Nanobody substitutions against a MerR family transcriptional regulator

The target was a MerR family transcriptional regulator from a Deltaproteobacteria bacterium.

Target sequence: MRFYSRTEIIKLLEIDDGFVEALEREDIVAPDAPARETGEFSEQMLERVRVAYNLVHDLEVNLPGVAIIVQMREEMSGLRHRLEGLLNDLRESSTDR

Starting nanobody, numbered sequentially along the chain: QVQLQESGGGLVEAGGSLRLSCLGSGLIFDFYNWGWFRQAPGKEREFVASIYDTRDLKNYADSVKGRFTISRDNAKNTVYLQMSSLKPEDTAVYYCAGNTDDDKVVWGQGTQVTVSS

Computed backbone of the complex, before any changes:
Amino acid sequence: MRFYSRTEIIKLLEIDDGFVEALEREDIVAPDAPARETGEFSEQMLERVRVAYNLVHDLEVNLPGVAIIVQMREEMSGLRHRLEGLLNDLRESSTDR
Amino acid sequence: QVQLQESGGGLVEAGGSLRLSCLGSGLIFDFYNWGWFRQAPGKEREFVASIYDTRDLKNYADSVKGRFTISRDNAKNTVYLQMSSLKPEDTAVYYCAGNTDDDKVVWGQGTQVTVSS
């Protein structure tokens, strides 16, 4: 599992630090790496920054609206992931017969 | 391809009511999370209301609480925004948004709501 520093996120996405700081103030993004990692942010947090930037830049969505959209996306992804796990468990149970 | 189509916008007097509809179409319409957003000329697109999962968890922007109601009919693949006690400041293009199975947020083209004094 890879973790990213703030500097890496800024460089990868070609954005400024002020944008990431604004997302942190809105509780959209937060450091979530385990304590001994060299990076601060997971790939999930990097994805949040990328999605937020596109929403603000392309659609002019304000940050409270970005928070809602990020929440909507991740709730659906979590549900899909749980369903895929259940289907895989059922499939493995059937094939062991 | 998943598409959203808003309808029900128009011109209405202040204090009046409108109901917006957002019809989803496509092969993978299993949305559980929906939202309405709006954008006035020269302003950012702002959140209005959202409805989450089968428990009908609803959120509203402070500016519309008590006046707007979000609801959905999953059998019709439709989300509604009932707007009451409309004010000139509610004038905007209203957009619906939803999540698809492929982790994309899909937006409608928008419907104009104009509230006259």

Every structure and binding outcome here was computed rather than measured.

1. The variant with D30E in CDR1 and V105Q in CDR3 was predicted to be strongly affinity-lowering, and the starting design remained the running best. D30 had made no consistent contact, whereas V105 had rested against target I69 and R73. The variant could not be placed reliably. Polar glutamine may have suited that partly oily patch poorly, though neither substitution was tested alone.

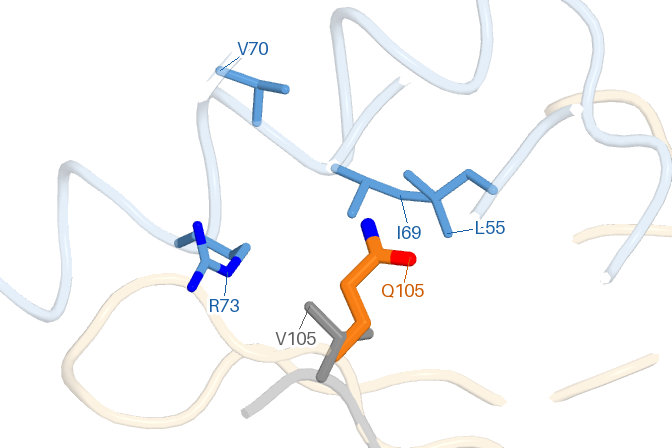
V105Q overlaid on the earlier pose near target I69 and R73, with the old side chain gray, the new one orange and target residues blue. The close-ups each come from a single predicted structure, whose polar contacts are dashed; the text counts only contacts that most of the models share.

2. After S50K and Y52R in CDR2 and N99L in CDR3, the predicted affinity was higher, and all three were kept. S50 had only grazed target I68, while the longer lysine lay against M72. Y52 had hydrogen-bonded to target Q71 and packed against Q71, M72 and E75; arginine merely brushed L79. Leucine kept N99's contacts with target M72 and R73, but not M76. More hydrocarbon around M72 plausibly outweighed the losses.

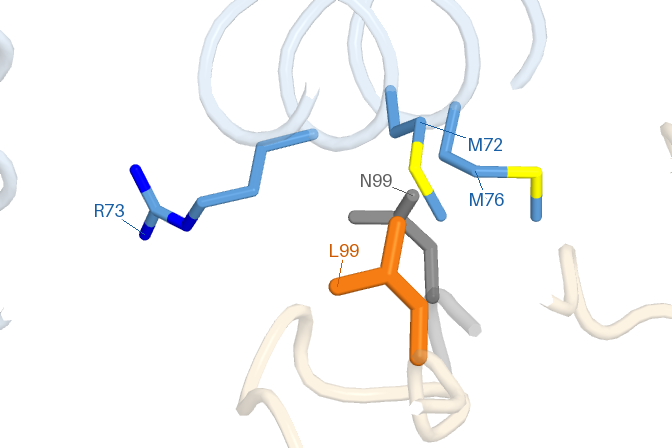
N99L with target M72, R73 and M76.

3. According to the model, K50S, L99D and D103N together likely diminished binding and were dropped. No dependable pose emerged. The substitutions shortened one neighbor of target M72, put a charge on another, and neutralized D103, which had formed a salt bridge with target R80. Any of these could have contributed.

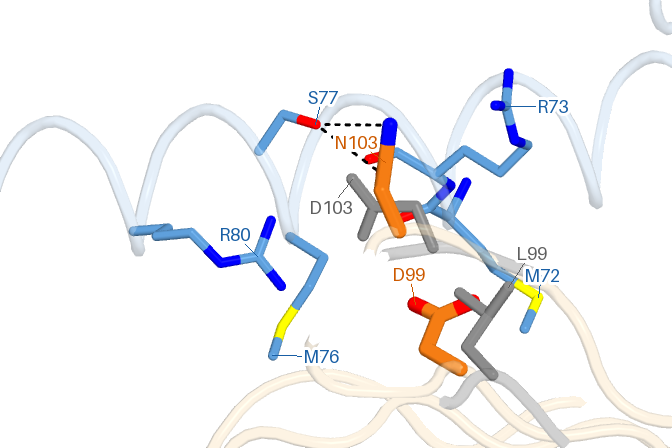
D103N and L99D with target M72, R73, S77 and R80.

4. Variant V105G was predicted to lower affinity sharply and was discarded. Valine had only skimmed target I69 in the running best, yet with glycine the binding arrangement became uncertain. So light a contact hardly explained the loss; the branched side chain may also have steadied CDR3.

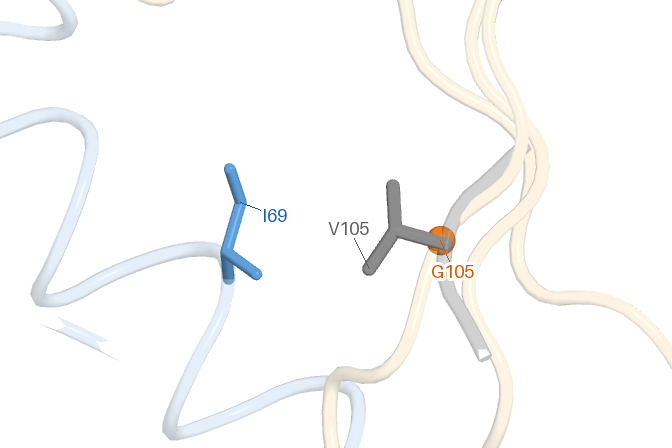
V105G overlaid on the earlier pose beside target I69.

5. After V105N, the computed affinity was far lower, so valine stayed. Again the model found no convincing pose. Asparagine is close to valine in size but polar, which suggested that the spot beside target I69 needed hydrophobic character as well as volume.

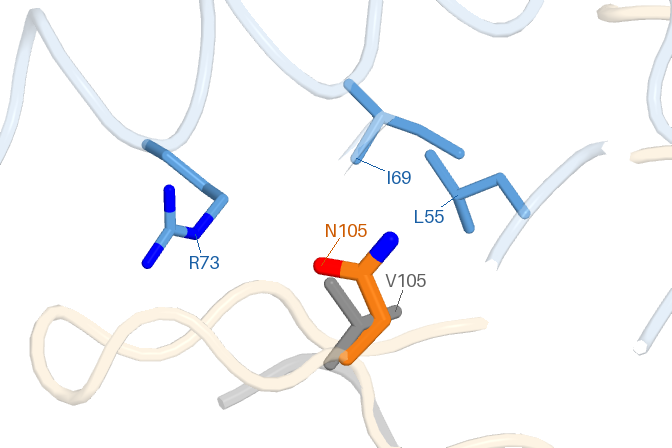
V105N overlaid on the earlier pose near target L55, I69 and R73.

6. By the model's account, D103F likely weakened binding greatly and was rejected. Besides its salt bridge with target R80, aspartate had hydrogen-bonded to S77 and, through its own backbone, to R73. Phenylalanine left the complex without a trustworthy pose, perhaps because its rigid ring fitted badly against this helix.

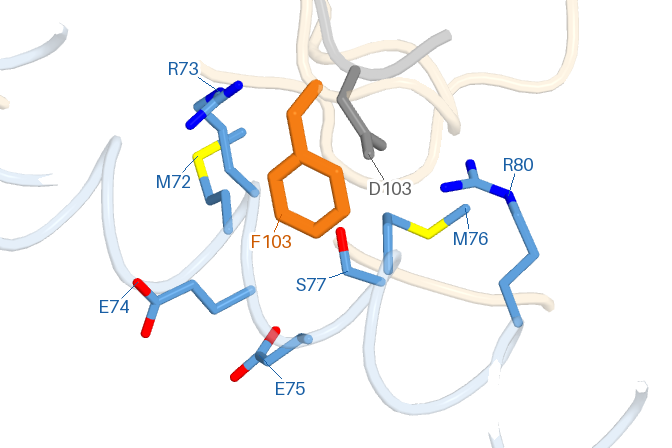
D103F overlaid on the earlier pose near target R73, M76, S77 and R80.

7. Variant R52N was predicted to be roughly affinity-preserving, and the running best was unchanged. Arginine had just reached target L79, and asparagine made no lasting contact. In this design there was apparently little to lose at that CDR2 position.

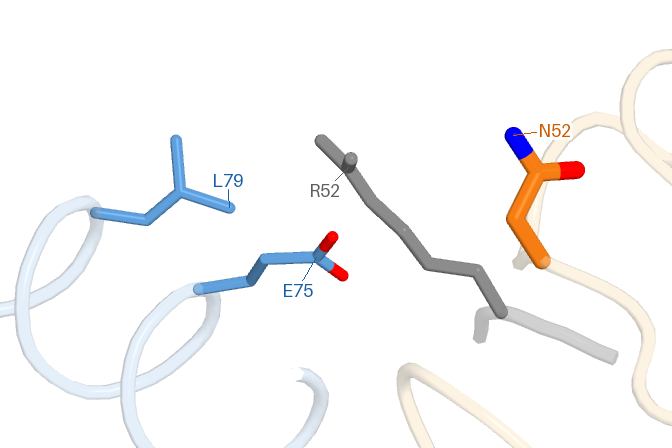
R52N with target E75 and L79.

8. After Y32T and D103I, the modeled affinity was higher, and the pair was carried forward. In CDR1, neither residue at position 32 engaged the target consistently. Isoleucine gave up aspartate's bonds to target S77 and R80, kept the backbone hydrogen bond to R73, and settled against R73 and M76. The salt bridge was thus dispensable here, although the gain could not be assigned to either substitution alone.

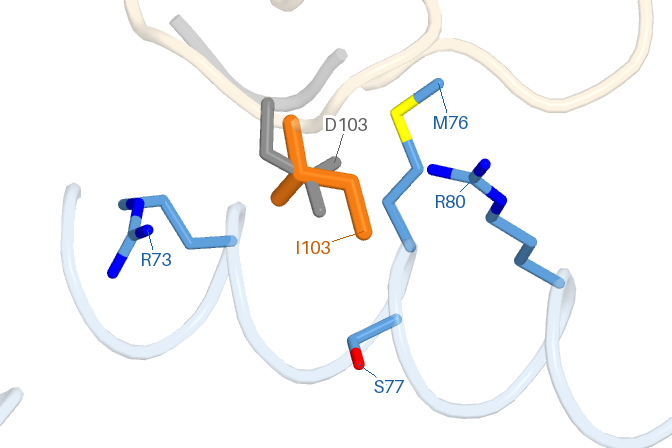
D103I with target R73, M76, S77 and R80.

9. The model indicated that F29G likely had little effect on binding, and it was not adopted. Neither phenylalanine nor glycine at this CDR1 position held on to the target. Elsewhere, the nanobody's I103 gained contact with target R80, to no evident benefit.

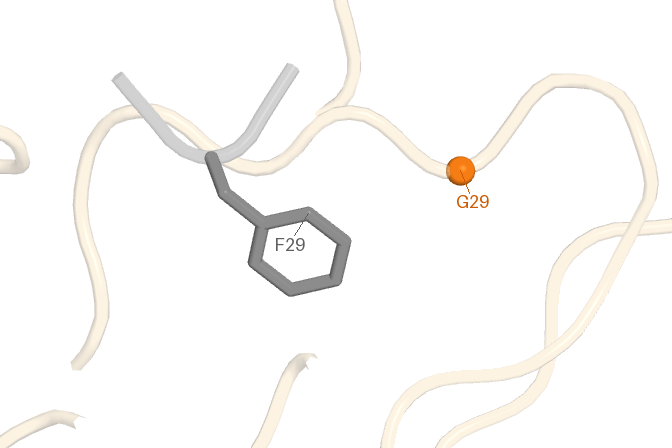
F29G, with the old binder overlaid on the new pose and no target residue close enough to draw.

10. The variant with F31I and N33I in CDR1 was predicted to be severely affinity-lowering and was set aside. F31 had leaned on target L79. N33 had packed against target M72 and hydrogen-bonded to its backbone and to E75. The variant's placement was unreliable, possibly because isoleucine's side chain cannot form such bonds, or because the aromatic ring was gone.

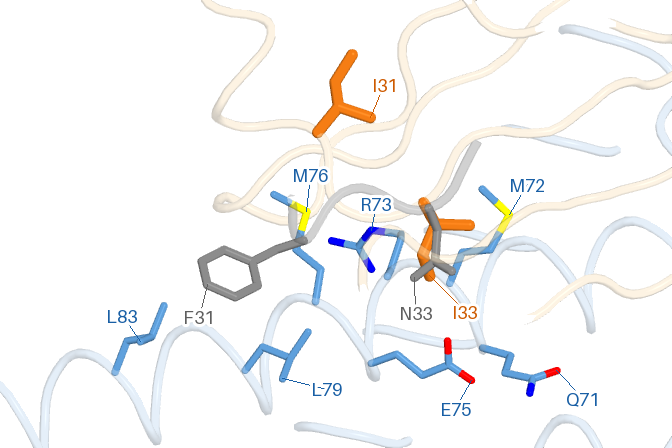
N33I and F31I overlaid on the earlier pose near target M72, E75 and L79.

11. After F31E, K50Y and L99W, the expected affinity was much lower, and none was kept. No credible pose was found. Glutamate replaced the ring beside target L79, tyrosine removed a salt bridge that K50 now made with E75, and tryptophan added bulk where leucine had fitted against M72, R73 and M76. Lost charge pairing and crowding were both plausible causes.

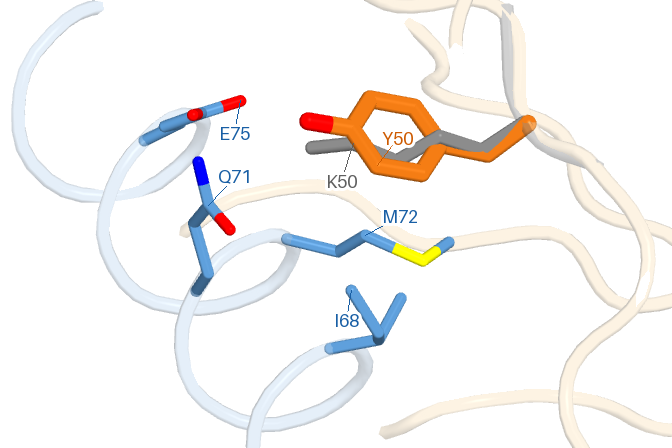
K50Y overlaid on the earlier pose near target I68, M72 and E75.

12. In the model, N33K with G35M likely diminished binding markedly, so the running best stood. N33 had bonded to target M72 and E75, and G35, also in CDR1, had lain just within reach of M72. The variant had no well-defined pose. Lysine could in principle pair with E75, but two longer side chains may have overfilled the space.

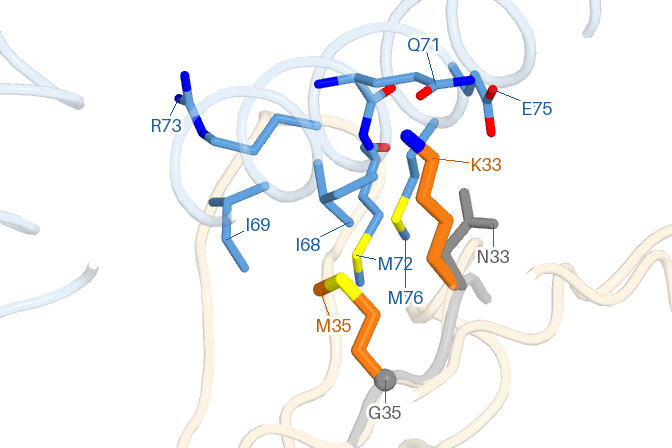
N33K and G35M overlaid on the earlier pose near target M72 and E75.

13. The variant with N33Y, W34E and I103L was predicted to lose a great deal of affinity and was abandoned. Its pose was unresolved. Tyrosine replaced the compact partner of target M72 and E75, and leucine altered the branching beside R73 and M76. W34 had scarcely met target M72, but this residue usually points into the nanobody core, where a charge could disturb the fold.

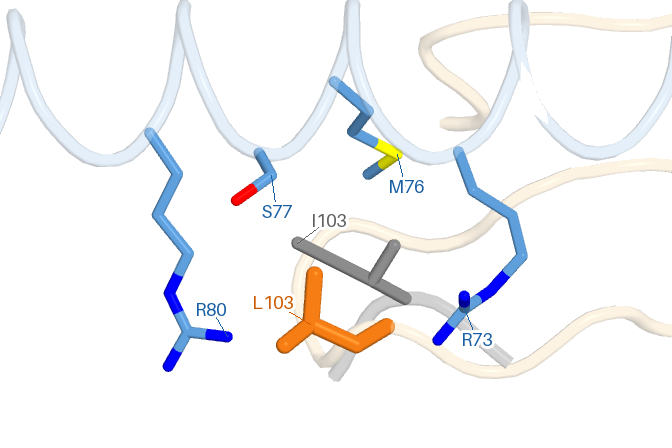
I103L overlaid on the earlier pose near target R73, M76 and R80.

14. After N33H, R55D and V105I, the predicted affinity was higher, making this the running best. Histidine lost the bond to the backbone of target M72 but kept the packing there and the hydrogen bond to E75. Position 55, in CDR2, stayed clear of the target. I105 lay against target I69 without valine's contact with R73, while the nanobody's I103 picked up R80. Histidine and isoleucine preserved the chemistry of their sites, but the source of the gain was unclear.

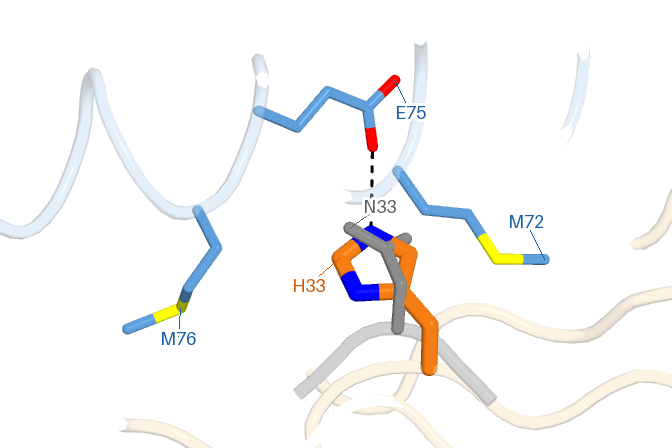
N33H with target M72, E75 and M76.

15. From what the model showed, T32W, R52G and D102E likely reduced binding, and they were not retained. T32 had by now come to rest on target M76, which tryptophan only grazed. Glycine erased a salt bridge that R52 had formed with target E75. Glutamate lost D102's faint contact with target R80, and the nanobody's I103 also left R80. These losses may have added up.

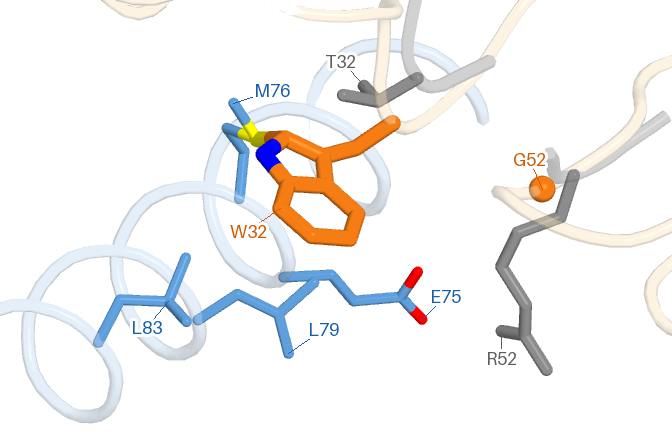
T32W and R52G with target E75, M76 and L79.

16. Variant I103G was predicted to be affinity-enhancing and became the running best. Isoleucine had packed against target R73, M76, S77 and R80; glycine made only a backbone hydrogen bond to R73. Since less packing fared better, glycine may have relieved strain or let CDR3 adopt a more favorable turn.

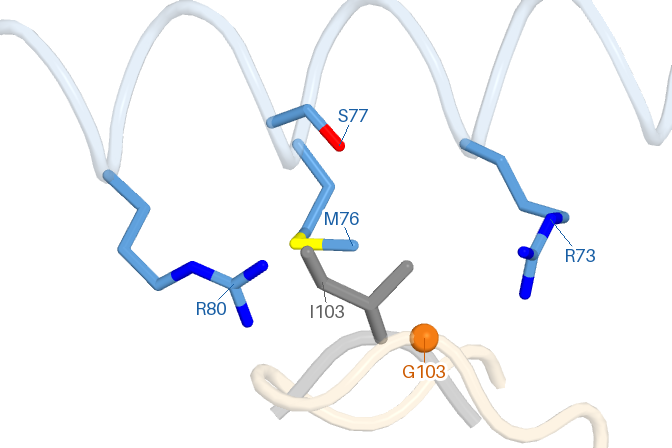
I103G with target R73, M76, S77 and R80.

17. After L99V, G103Y and I105W, the computed affinity fell steeply, and all three were discarded. The complex could not be modeled with certainty. Valine shortened the reach toward target M72, R73 and M76, while large rings replaced the glycine beside R73 and the isoleucine on I69. The tyrosine recalled D103F, though its own effect was not isolated.

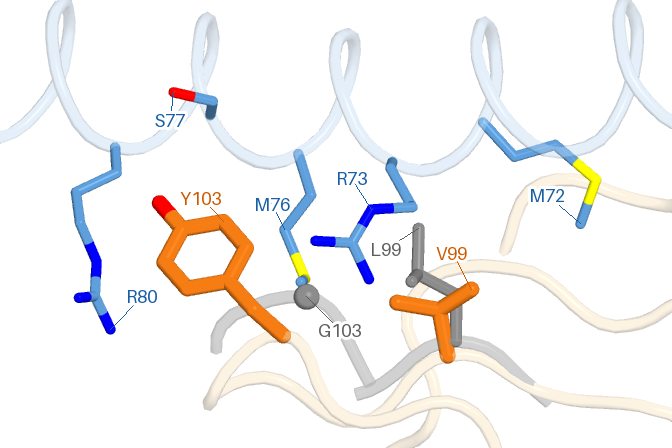
G103Y and L99V with target M72, R73, M76 and R80.

18. The model suggested that T54S, L99P and T100S likely weakened binding, leaving the running best in place. In CDR2, S54 lost threonine's light touch on target L79; in CDR3, position 100 still just brushed M76. Proline kept target M72 and M76 but lost R73, and the nanobody's R52 lost its salt bridge with E75. Proline's constrained backbone may have shifted the fit.

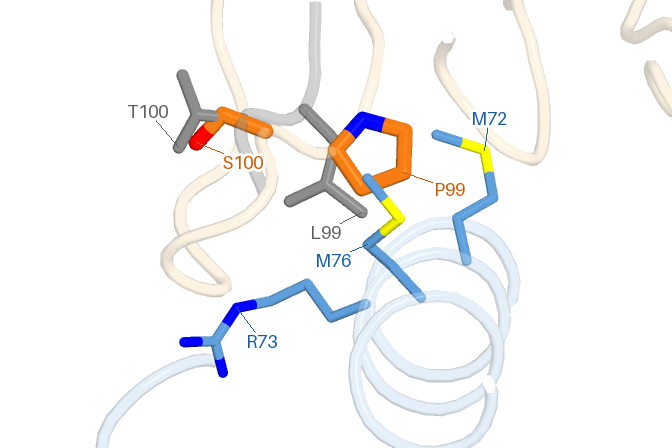
L99P and T100S with target M72, R73 and M76.

19. The variant with T54R and L99M was predicted to be affinity-lowering and was not kept. Arginine, like threonine, only skimmed target L79. Methionine retained target M72 and R73 but lost M76, so branched leucine may have filled this site better, although T54R could also have contributed.

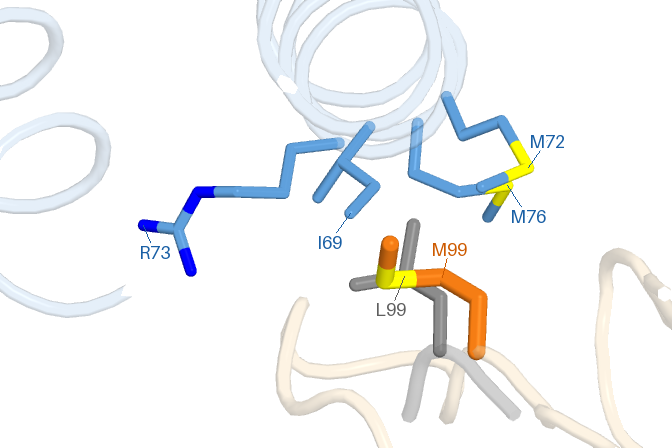
L99M with target I69, M72, R73 and M76.

The best design overall came from step 16 and was predicted to bind far better than the start, with a confidently modeled interface. It carried Y32T, N33H, S50K, Y52R, R55D, N99L, D103G and V105I.

Final sequence: QVQLQESGGGLVEAGGSLRLSCLGSGLIFDFTHWGWFRQAPGKEREFVAKIRDTDDLKNYADSVKGRFTISRDNAKNTVYLQMSSLKPEDTAVYYCAGLTDDGKIVWGQGTQVTVSS

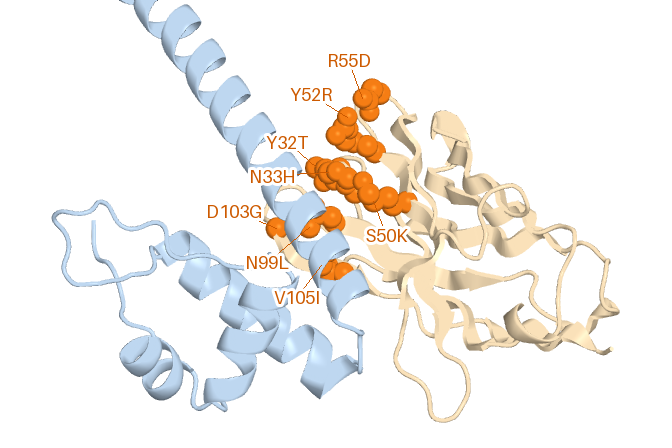
The final complex, with the target pale blue, the binder pale orange and side chains that differ from the start as orange spheres.

The predictions favored hydrophobic cover for the target's helical surface. The nanobody's F37, I105 and W107 met target I69, while F47 and K50 met I68. Its H33, K50 and L99 surrounded target M72, and T32 and L99 lay on M76. Position 105 did best with valine or isoleucine, and 99 with leucine.

Polar contacts completed the interface. Target E75 took a hydrogen bond from H33, where a modestly sized donor was favored, and a salt bridge from R52. The backbones of nanobody D101 and G103 bonded to target R80 and R73, with glycine preferred at 103. Framework Q39, E44 and R45, never varied, held the target's E60 to N62 loop.

The predictions argued against glycine or a polar residue at nanobody position 105 and phenylalanine at 103. Less certainly, since the substitutions came in groups, they also disfavored crowding target M72, replacing the nanobody's F31, and placing a charge at its positions 34 or 99.